# Designing a minibinder against a Pseudomonas receiver domain

Let us begin with an arginine on a loop of the target, where both helices of the starting binder come to meet it. Around it lie hydrophobic strands and, farther along, a helical face. The target is the cyclic-phosphate processing Receiver domain-containing protein from Pseudomonas, and the binder has 80 residues. All the structures and outcomes here are predicted, and none is measured.

Target sequence: MKVFLDDERPTPDGWIRAYWLDEVISLLLTGSVRLLSLDHDLGDDQRGTGYDVILWIEREVALNGFSPPTILIHSANPAAAQRMNAGVESVLRLVSESAKNLEVINERNGLWR

Starting binder: DEDEEIAEIFEIKFEEFLERAERNPDDPDLRSQARYLIIAGEAFIEFNRDDPKLTRRMARLLRRFRERLRRIERAARRAQ

Co-folded model of the target and the binder:
Amino acid sequence: MKVFLDDERPTPDGWIRAYWLDEVISLLLTGSVRLLSLDHDLGDDQRGTGYDVILWIEREVALNGFSPPTILIHSANPAAAQRMNAGVESVLRLVSESAKNLEVINERNGLWR
Amino acid sequence: DEDEEIAEIFEIKFEEFLERAERNPDDPDLRSQARYLIIAGEAFIEFNRDDPKLTRRMARLLRRFRERLRRIERAARRAQ
Repeated sequence: MKVFLDDERPTPDGWIRAYWLDEVISLLLTGSVRLLSLDHDLGDDQRGTGYDVILWIEREVALNGFSPPTILIHSANPAAAQRMNAGVESVLRLVSESAKNLEVINERNGLWR
Repeated sequence: DEDEEIAEIFEIKFEEFLERAERNPDDPDLRSQARYLIIAGEAFIEFNRDDPKLTRRMARLLRRFRERLRRIERAARRAQ
């Protein structure tokens, strides 16, 4: 599943359109999202922004071991895109740290024998 | 299958970025935006570690992307 979070731009062929933070979260919770492309500004900041999606993912990876999708940013706002990219980098670091810990545990337990 | 489509999407994104960078190599946002695309491609490799065909494909795309960016940067420096 490829999810496109935007309130204005045409949805690319073969993608699922989401308008709001809560819609993206519902889709992410299915476990079927492989690629997520995010705008920042969705027309009502009180309902959340694309940055809030990244914060939700980061929290779920850190607290619950959530497996994130690949994340792309398509915001035209340079400051917003920079903040969102920093958040994606943080998600990647969390995933990489979890993978290393699992490999060390498996090695110590001799699961490869 | 879907991950193969995602790799193709990255290839298109890399080419679109390179065209922008060639048109305006002095854009101050290019370095950060390029770094983001590289991080996203590296995340794809991490998430697909169990599929060496996909990870090798993305690694090649990232290598070509970095190489093309270095060529653009060198060309922009010579023009200064």

The binder's first helix runs past that arginine, target Arg34, while its second lies against target Asn85, Glu89 and Leu92. Each design alters the best binder so far, the working design, and is compared with it.

Design 1. Tyr36Trp changes a second-helix residue that rests against target Leu72, Ile73 and Asn85 and hydrogen-bonds to the Ile73 backbone. The predicted effect is neutral, so tyrosine stays. Tryptophan keeps only the Asn85 contact, suggesting that tyrosine's other interactions bring little net benefit.

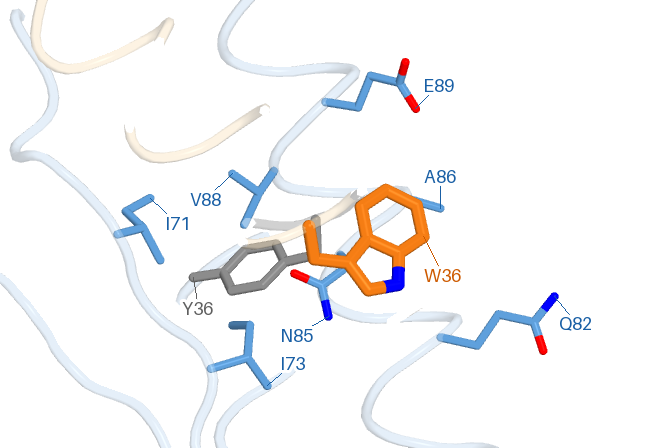
Tyr36Trp, with the old side chain gray, the new one orange, and target residues including Ile73 and Asn85 blue. Throughout, dashed lines are the polar contacts of just the one model drawn; the text follows the consensus of the predictions, so the two can differ.

Design 2. Arg35Lys/Glu46Lys alters a salt bridge to target Glu89 and a contact with target Leu92. Again the predicted effect is neutral, and the working design stands. Lys35 preserves the bridge, while Lys46 only grazes target Ser96. Either positive side chain seems adequate opposite Glu89.

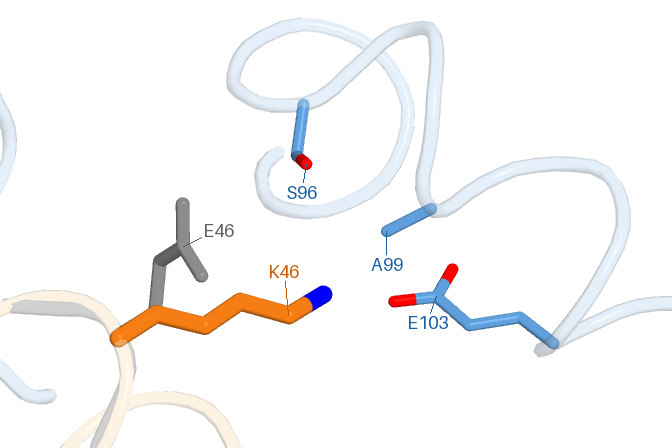
Glu46Lys near target Ser96, Ala99 and Glu103, with the old binder overlaid on the new pose.

Design 3. Phe47Trp enlarges a ring that sits against target Pro68, Pro69, Thr70 and Val95, near the end of the second helix. The predicted effect is negative. No reliable binding arrangement emerges, perhaps because the indole is too bulky for this patch.

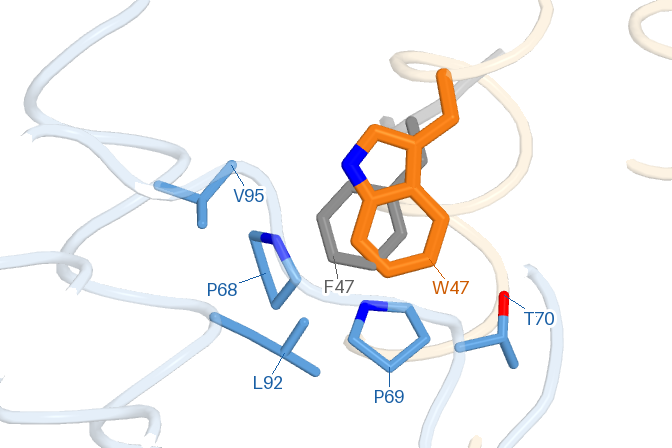
Phe47Trp beside target Pro68, Pro69, Thr70 and Val95.

Design 4. Phe10Ala/Ala40Leu removes a first-helix ring from target Thr70 and Leu72 and enlarges a second-helix alanine that just reaches the same strand. The pair has a strongly negative predicted effect, and the binder's placement becomes uncertain. Lost packing, new crowding or both could be responsible.

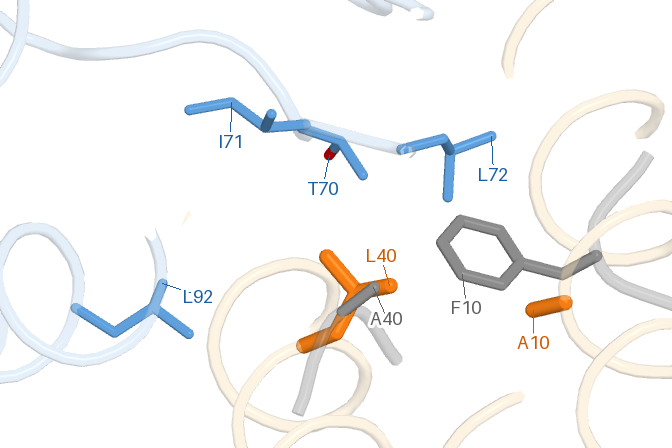
Phe10Ala/Ala40Leu near target Thr70, Ile71 and Leu72.

Design 5. Glu2Tyr/Glu5Trp replaces acids early in the first helix. Glu2 touches target Met1 and Arg34 and hydrogen-bonds to the Met1 backbone, while Glu5 pairs with target Lys2. The predicted effect is strongly negative. There is no dependable structure to inspect, but aromatic rings probably cannot replace acids along this positively charged edge.

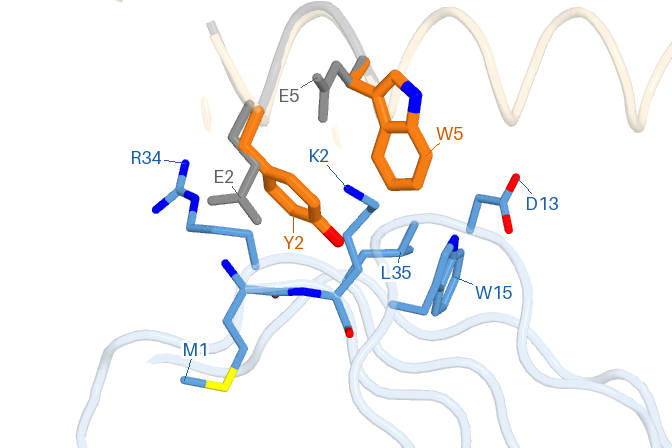
Glu2Tyr/Glu5Trp overlaid on the earlier pose, near target Met1, Lys2 and Arg34.

Design 6. Arg35Leu/Glu46Asp returns to the partners of target Glu89 and Leu92. We get a large negative predicted effect, with no convincing pose. Leucine cannot form the salt bridge that lysine preserves, and aspartate has less reach than glutamate or lysine. Either could matter.

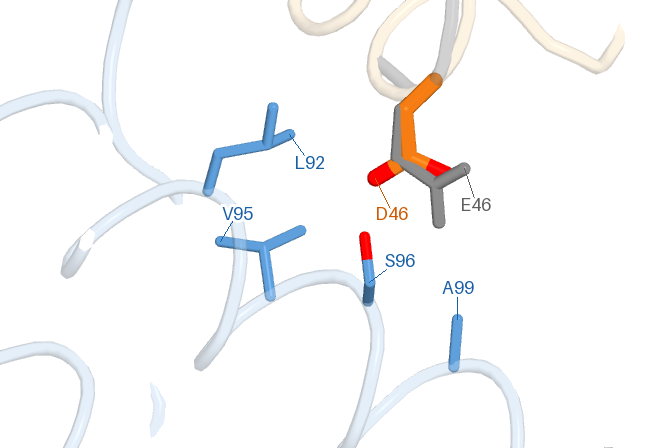
Glu46Asp overlaid on the earlier pose, near target Leu92 and Ser96.

Design 7. Ile9Thr changes a first-helix residue nestled against target Lys2, Trp15 and Leu35. Its predicted effect is negative. The new contacts are uncertain, though a smaller, more polar side chain would likely cover this largely nonpolar surface less well.

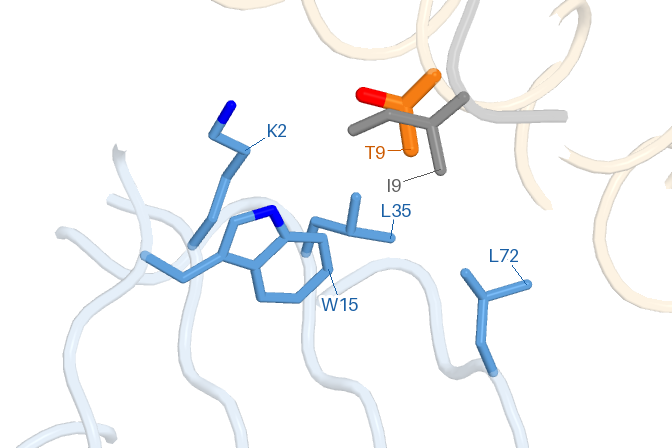
Ile9Thr beside target Lys2, Trp15 and Leu35.

Design 8. Phe47His puts a different ring against target Pro68, Pro69, Thr70 and Val95. Here the predicted effect is strongly negative, and the binder cannot be placed reliably. Histidine's polarity may be a poor match for proline and valine surfaces.

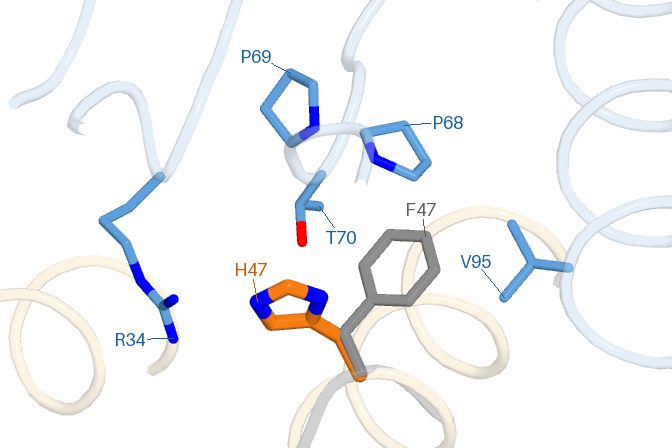
Phe47His overlaid on the earlier pose, near target Pro68, Pro69 and Val95.

Design 9. Glu2Gln/Glu46His replaces the acid beside target Met1 and Arg34 and the acid lying on target Leu92. Together they have a strongly negative predicted effect, leaving the complex poorly defined. Since position 46 tolerates lysine in design 2, losing the charge near Arg34 is a plausible cause, but histidine may also contribute.

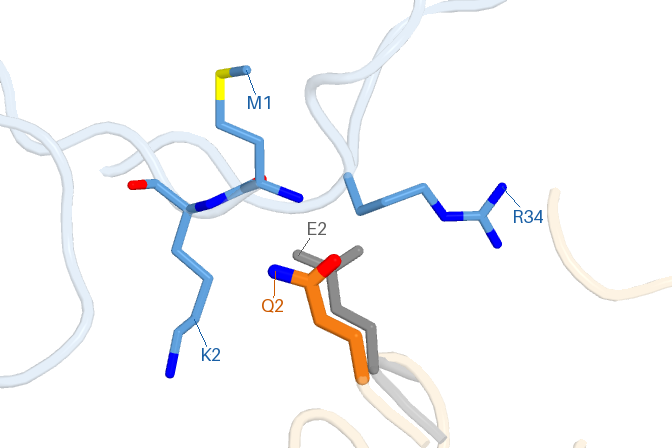
Glu2Gln near target Met1, Lys2 and Arg34.

Design 10. Ile39Arg places a positive charge midway along the second helix, where isoleucine leans on target Glu89. The predicted effect is negative, and large. No trustworthy pose results despite the opposite charges, so compact nonpolar packing may matter more here than a possible salt bridge.

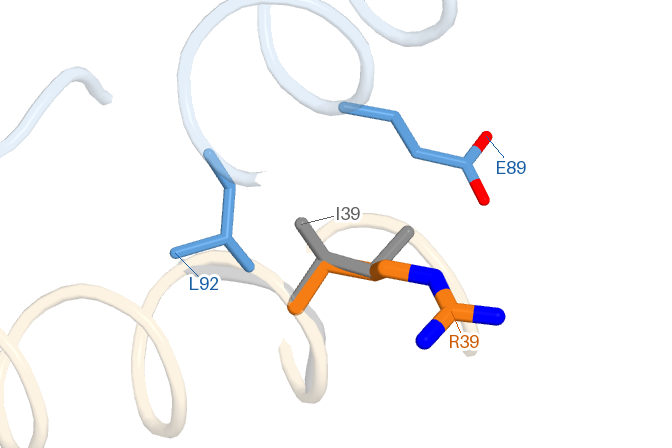
Ile39Arg overlaid on the earlier pose, beside target Glu89 and Leu92.

Design 11. Tyr36Ser removes the ring that contacts target Leu72, Ile73 and Asn85, along with its bond to the Ile73 backbone. The predicted effect is strongly positive, and this becomes the working design. Ser36 hydrogen-bonds to target Asn85, binder Ser32 gains a backbone hydrogen bond to that same residue, and binder Ile39 now reaches target Asn85 and Val88. A small polar side chain apparently lets the helices settle together as neither tyrosine nor tryptophan does.

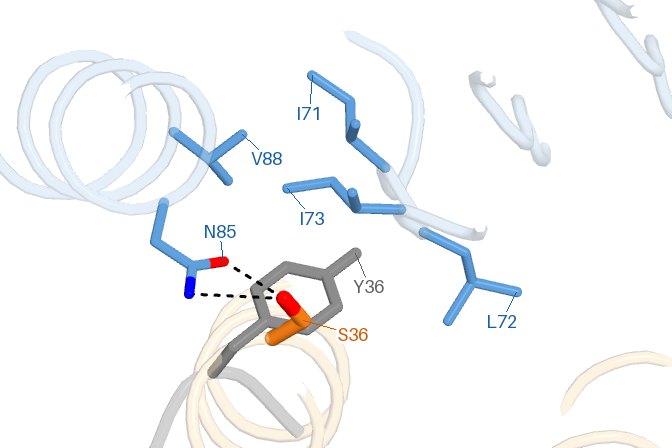
Tyr36Ser among target Leu72, Ile73, Asn85 and Val88.

Design 12. With Ser36 in place, Ala40Thr adds a branched side chain where alanine skims target Thr70, Ile71 and Leu72. A strongly negative predicted effect follows, with no clear binding arrangement. There is probably little room between the binder's helix and this strand.

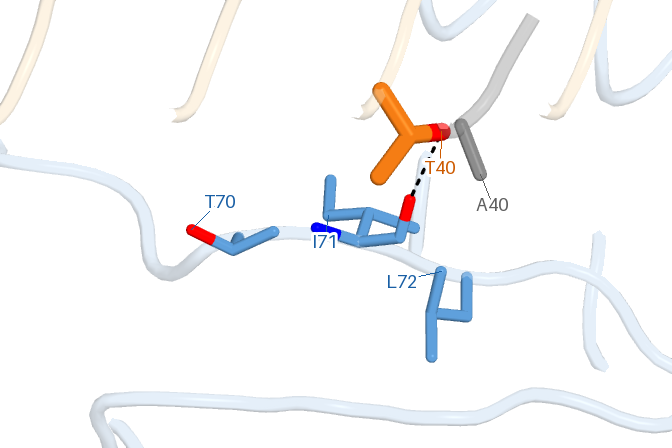
Ala40Thr facing target Thr70, Ile71 and Leu72.

Design 13. Ile39Val/Ala40Met shortens the residue against target Asn85, Val88 and Glu89 and lengthens its neighbor by the Thr70 to Leu72 strand. The predicted effect is strongly negative, and the pose is unresolved. Crowding at position 40 would fit the leucine and threonine results, although trimming Ile39 may carry its own cost.

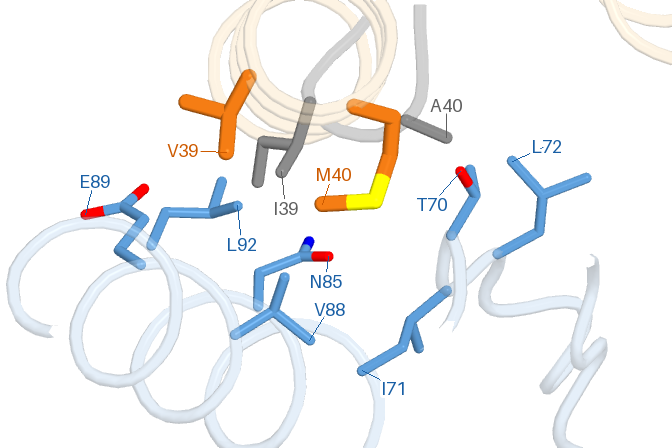
Ile39Val/Ala40Met near target Thr70, Leu72, Asn85 and Val88.

Design 14. Ser32Val changes the residue early in the second helix that makes a backbone hydrogen bond to target Asn85. The predicted effect is positive, so Val32 joins Ser36 in the working design. The bond survives, and valine adds packing against target Pro78, Ala81 and Gln82. Its methyl groups seem to cover surface that serine leaves open.

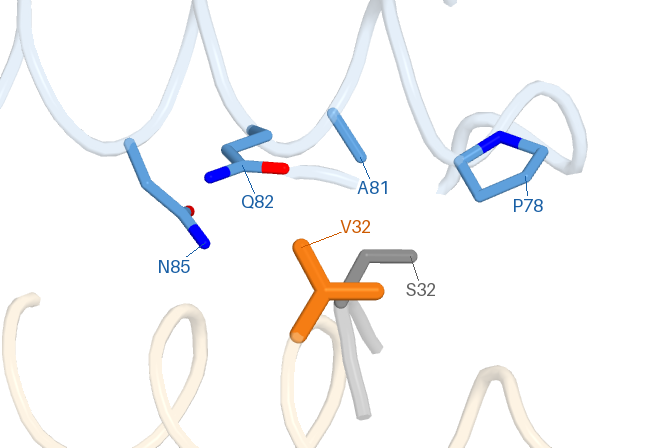
Ser32Val beside target Pro78, Ala81, Gln82 and Asn85.

Design 15. Leu30Val/Ile39Glu alters a residue with no lasting target contact and the isoleucine on target Asn85, Val88 and Glu89. Their predicted effect is strongly negative. Glu39 keeps only the Asn85 packing and brings its charge close to Glu89. Repulsion and lost packing are likely causes, though Val30 is not tested alone.

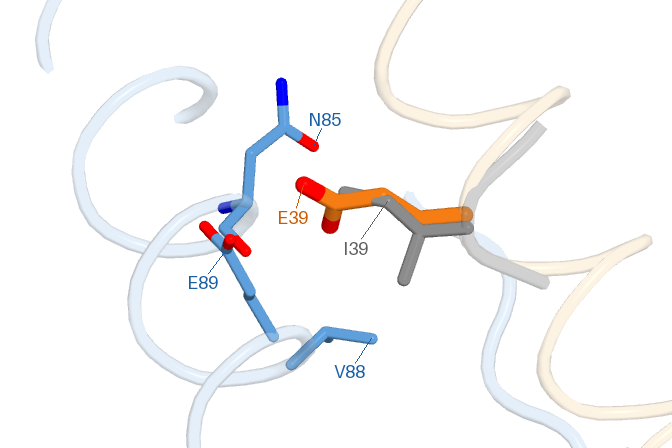
Ile39Glu facing target Asn85, Val88 and Glu89.

Design 16. Ala34Ile enlarges a second-helix residue that makes no consistent contact with the target. The predicted effect is negative. Isoleucine makes none either, so the contacts do not explain this result.

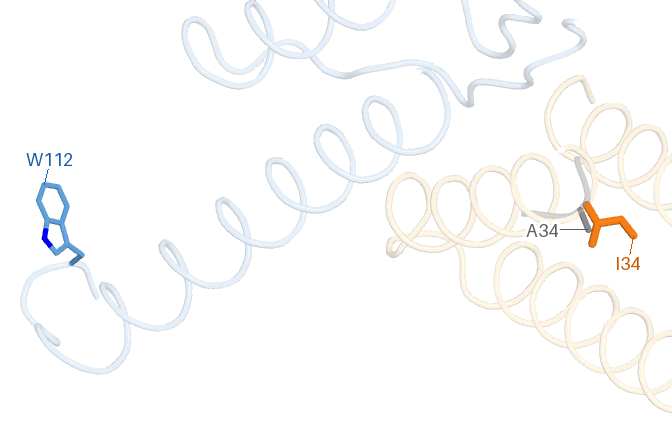
Ala34Ile, shown with target Trp112.

Design 17. Ala34Glu/Glu42Phe changes that same alanine and a glutamate that brushes target Leu92. For this pair the predicted effect is negative. The binder shifts, with Glu34 finding no steady partner and Phe42 only grazing target Leu92 and Leu102. The ring seems to gain little packing, but the cause of the decline remains unclear.

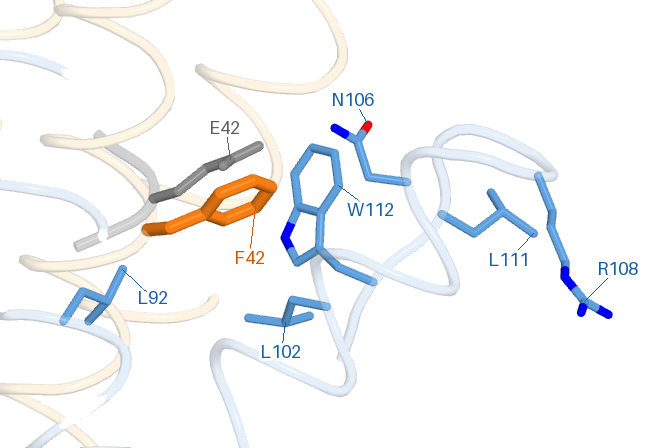
Glu42Phe near target Leu92, Leu102 and Trp112.

Design 18. Ala43Leu/Phe47Leu enlarges the residue on target Leu92 and shrinks the one on target Pro68, Pro69, Thr70 and Val95. The predicted effect is positive, and both substitutions are kept. Leu43 spans target Thr70, Ile71 and Leu92, while Leu47 retains the prolines and Val95. Binder Ala40, Glu42 and Arg49 also settle onto target Leu72, Leu92 and Ala99, respectively. Redistributing hydrophobic bulk probably improves the fit, though neither substitution can take the credit alone.

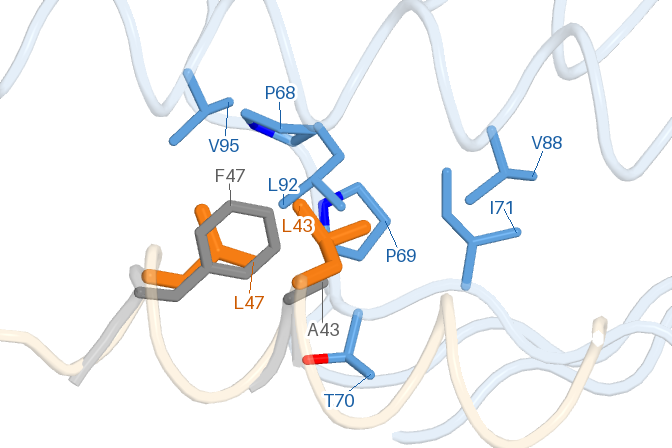
Ala43Leu/Phe47Leu among target Pro68, Pro69, Thr70, Ile71, Leu92 and Val95.

The best design overall is design 18, carrying Ser32Val/Tyr36Ser/Ala43Leu/Phe47Leu. Relative to the start, the predicted effect is strongly positive, and the interface is modelled with confidence.

Final binder: DEDEEIAEIFEIKFEEFLERAERNPDDPDLRVQARSLIIAGELFIELNRDDPKLTRRMARLLRRFRERLRRIERAARRAQ

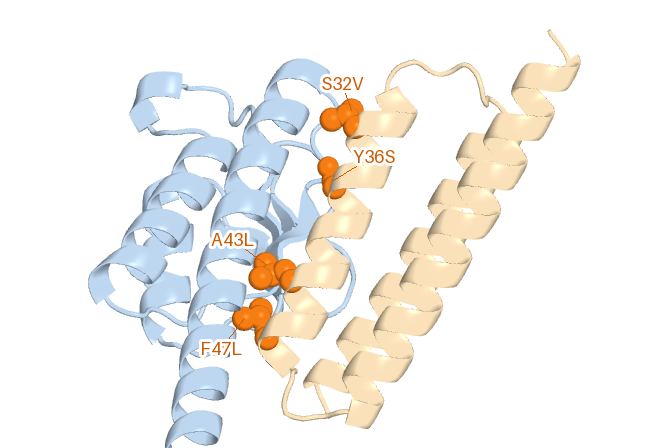
The final complex, with the target pale blue, the binder pale orange and the substituted side chains as orange spheres.

What, then, does this target want? On the binder's first helix, the predictions favor keeping acids at positions 2, 3 and 5, facing target Met1, Lys2 and Arg34. They also favor hydrophobic residues at 6, 9 and 10, over target Leu35, Thr70 and Leu72. For positions 3 and 6, the evidence is modelled contacts alone.

On the second helix, they favor valine at 32 and a small hydrogen-bonding residue at 36, both beside target Asn85, with a positive charge at 35 for target Glu89. Isoleucine suits position 39, alanine suits 40, and leucines together at 43 and 47 cover the surface between the target's strand and helix.

The predictions argue against extra bulk at 34 or 40, either charge at 39, and a polar or oversized ring at 47. They also disfavor stripping the first helix of its acids or its hydrophobic side chains.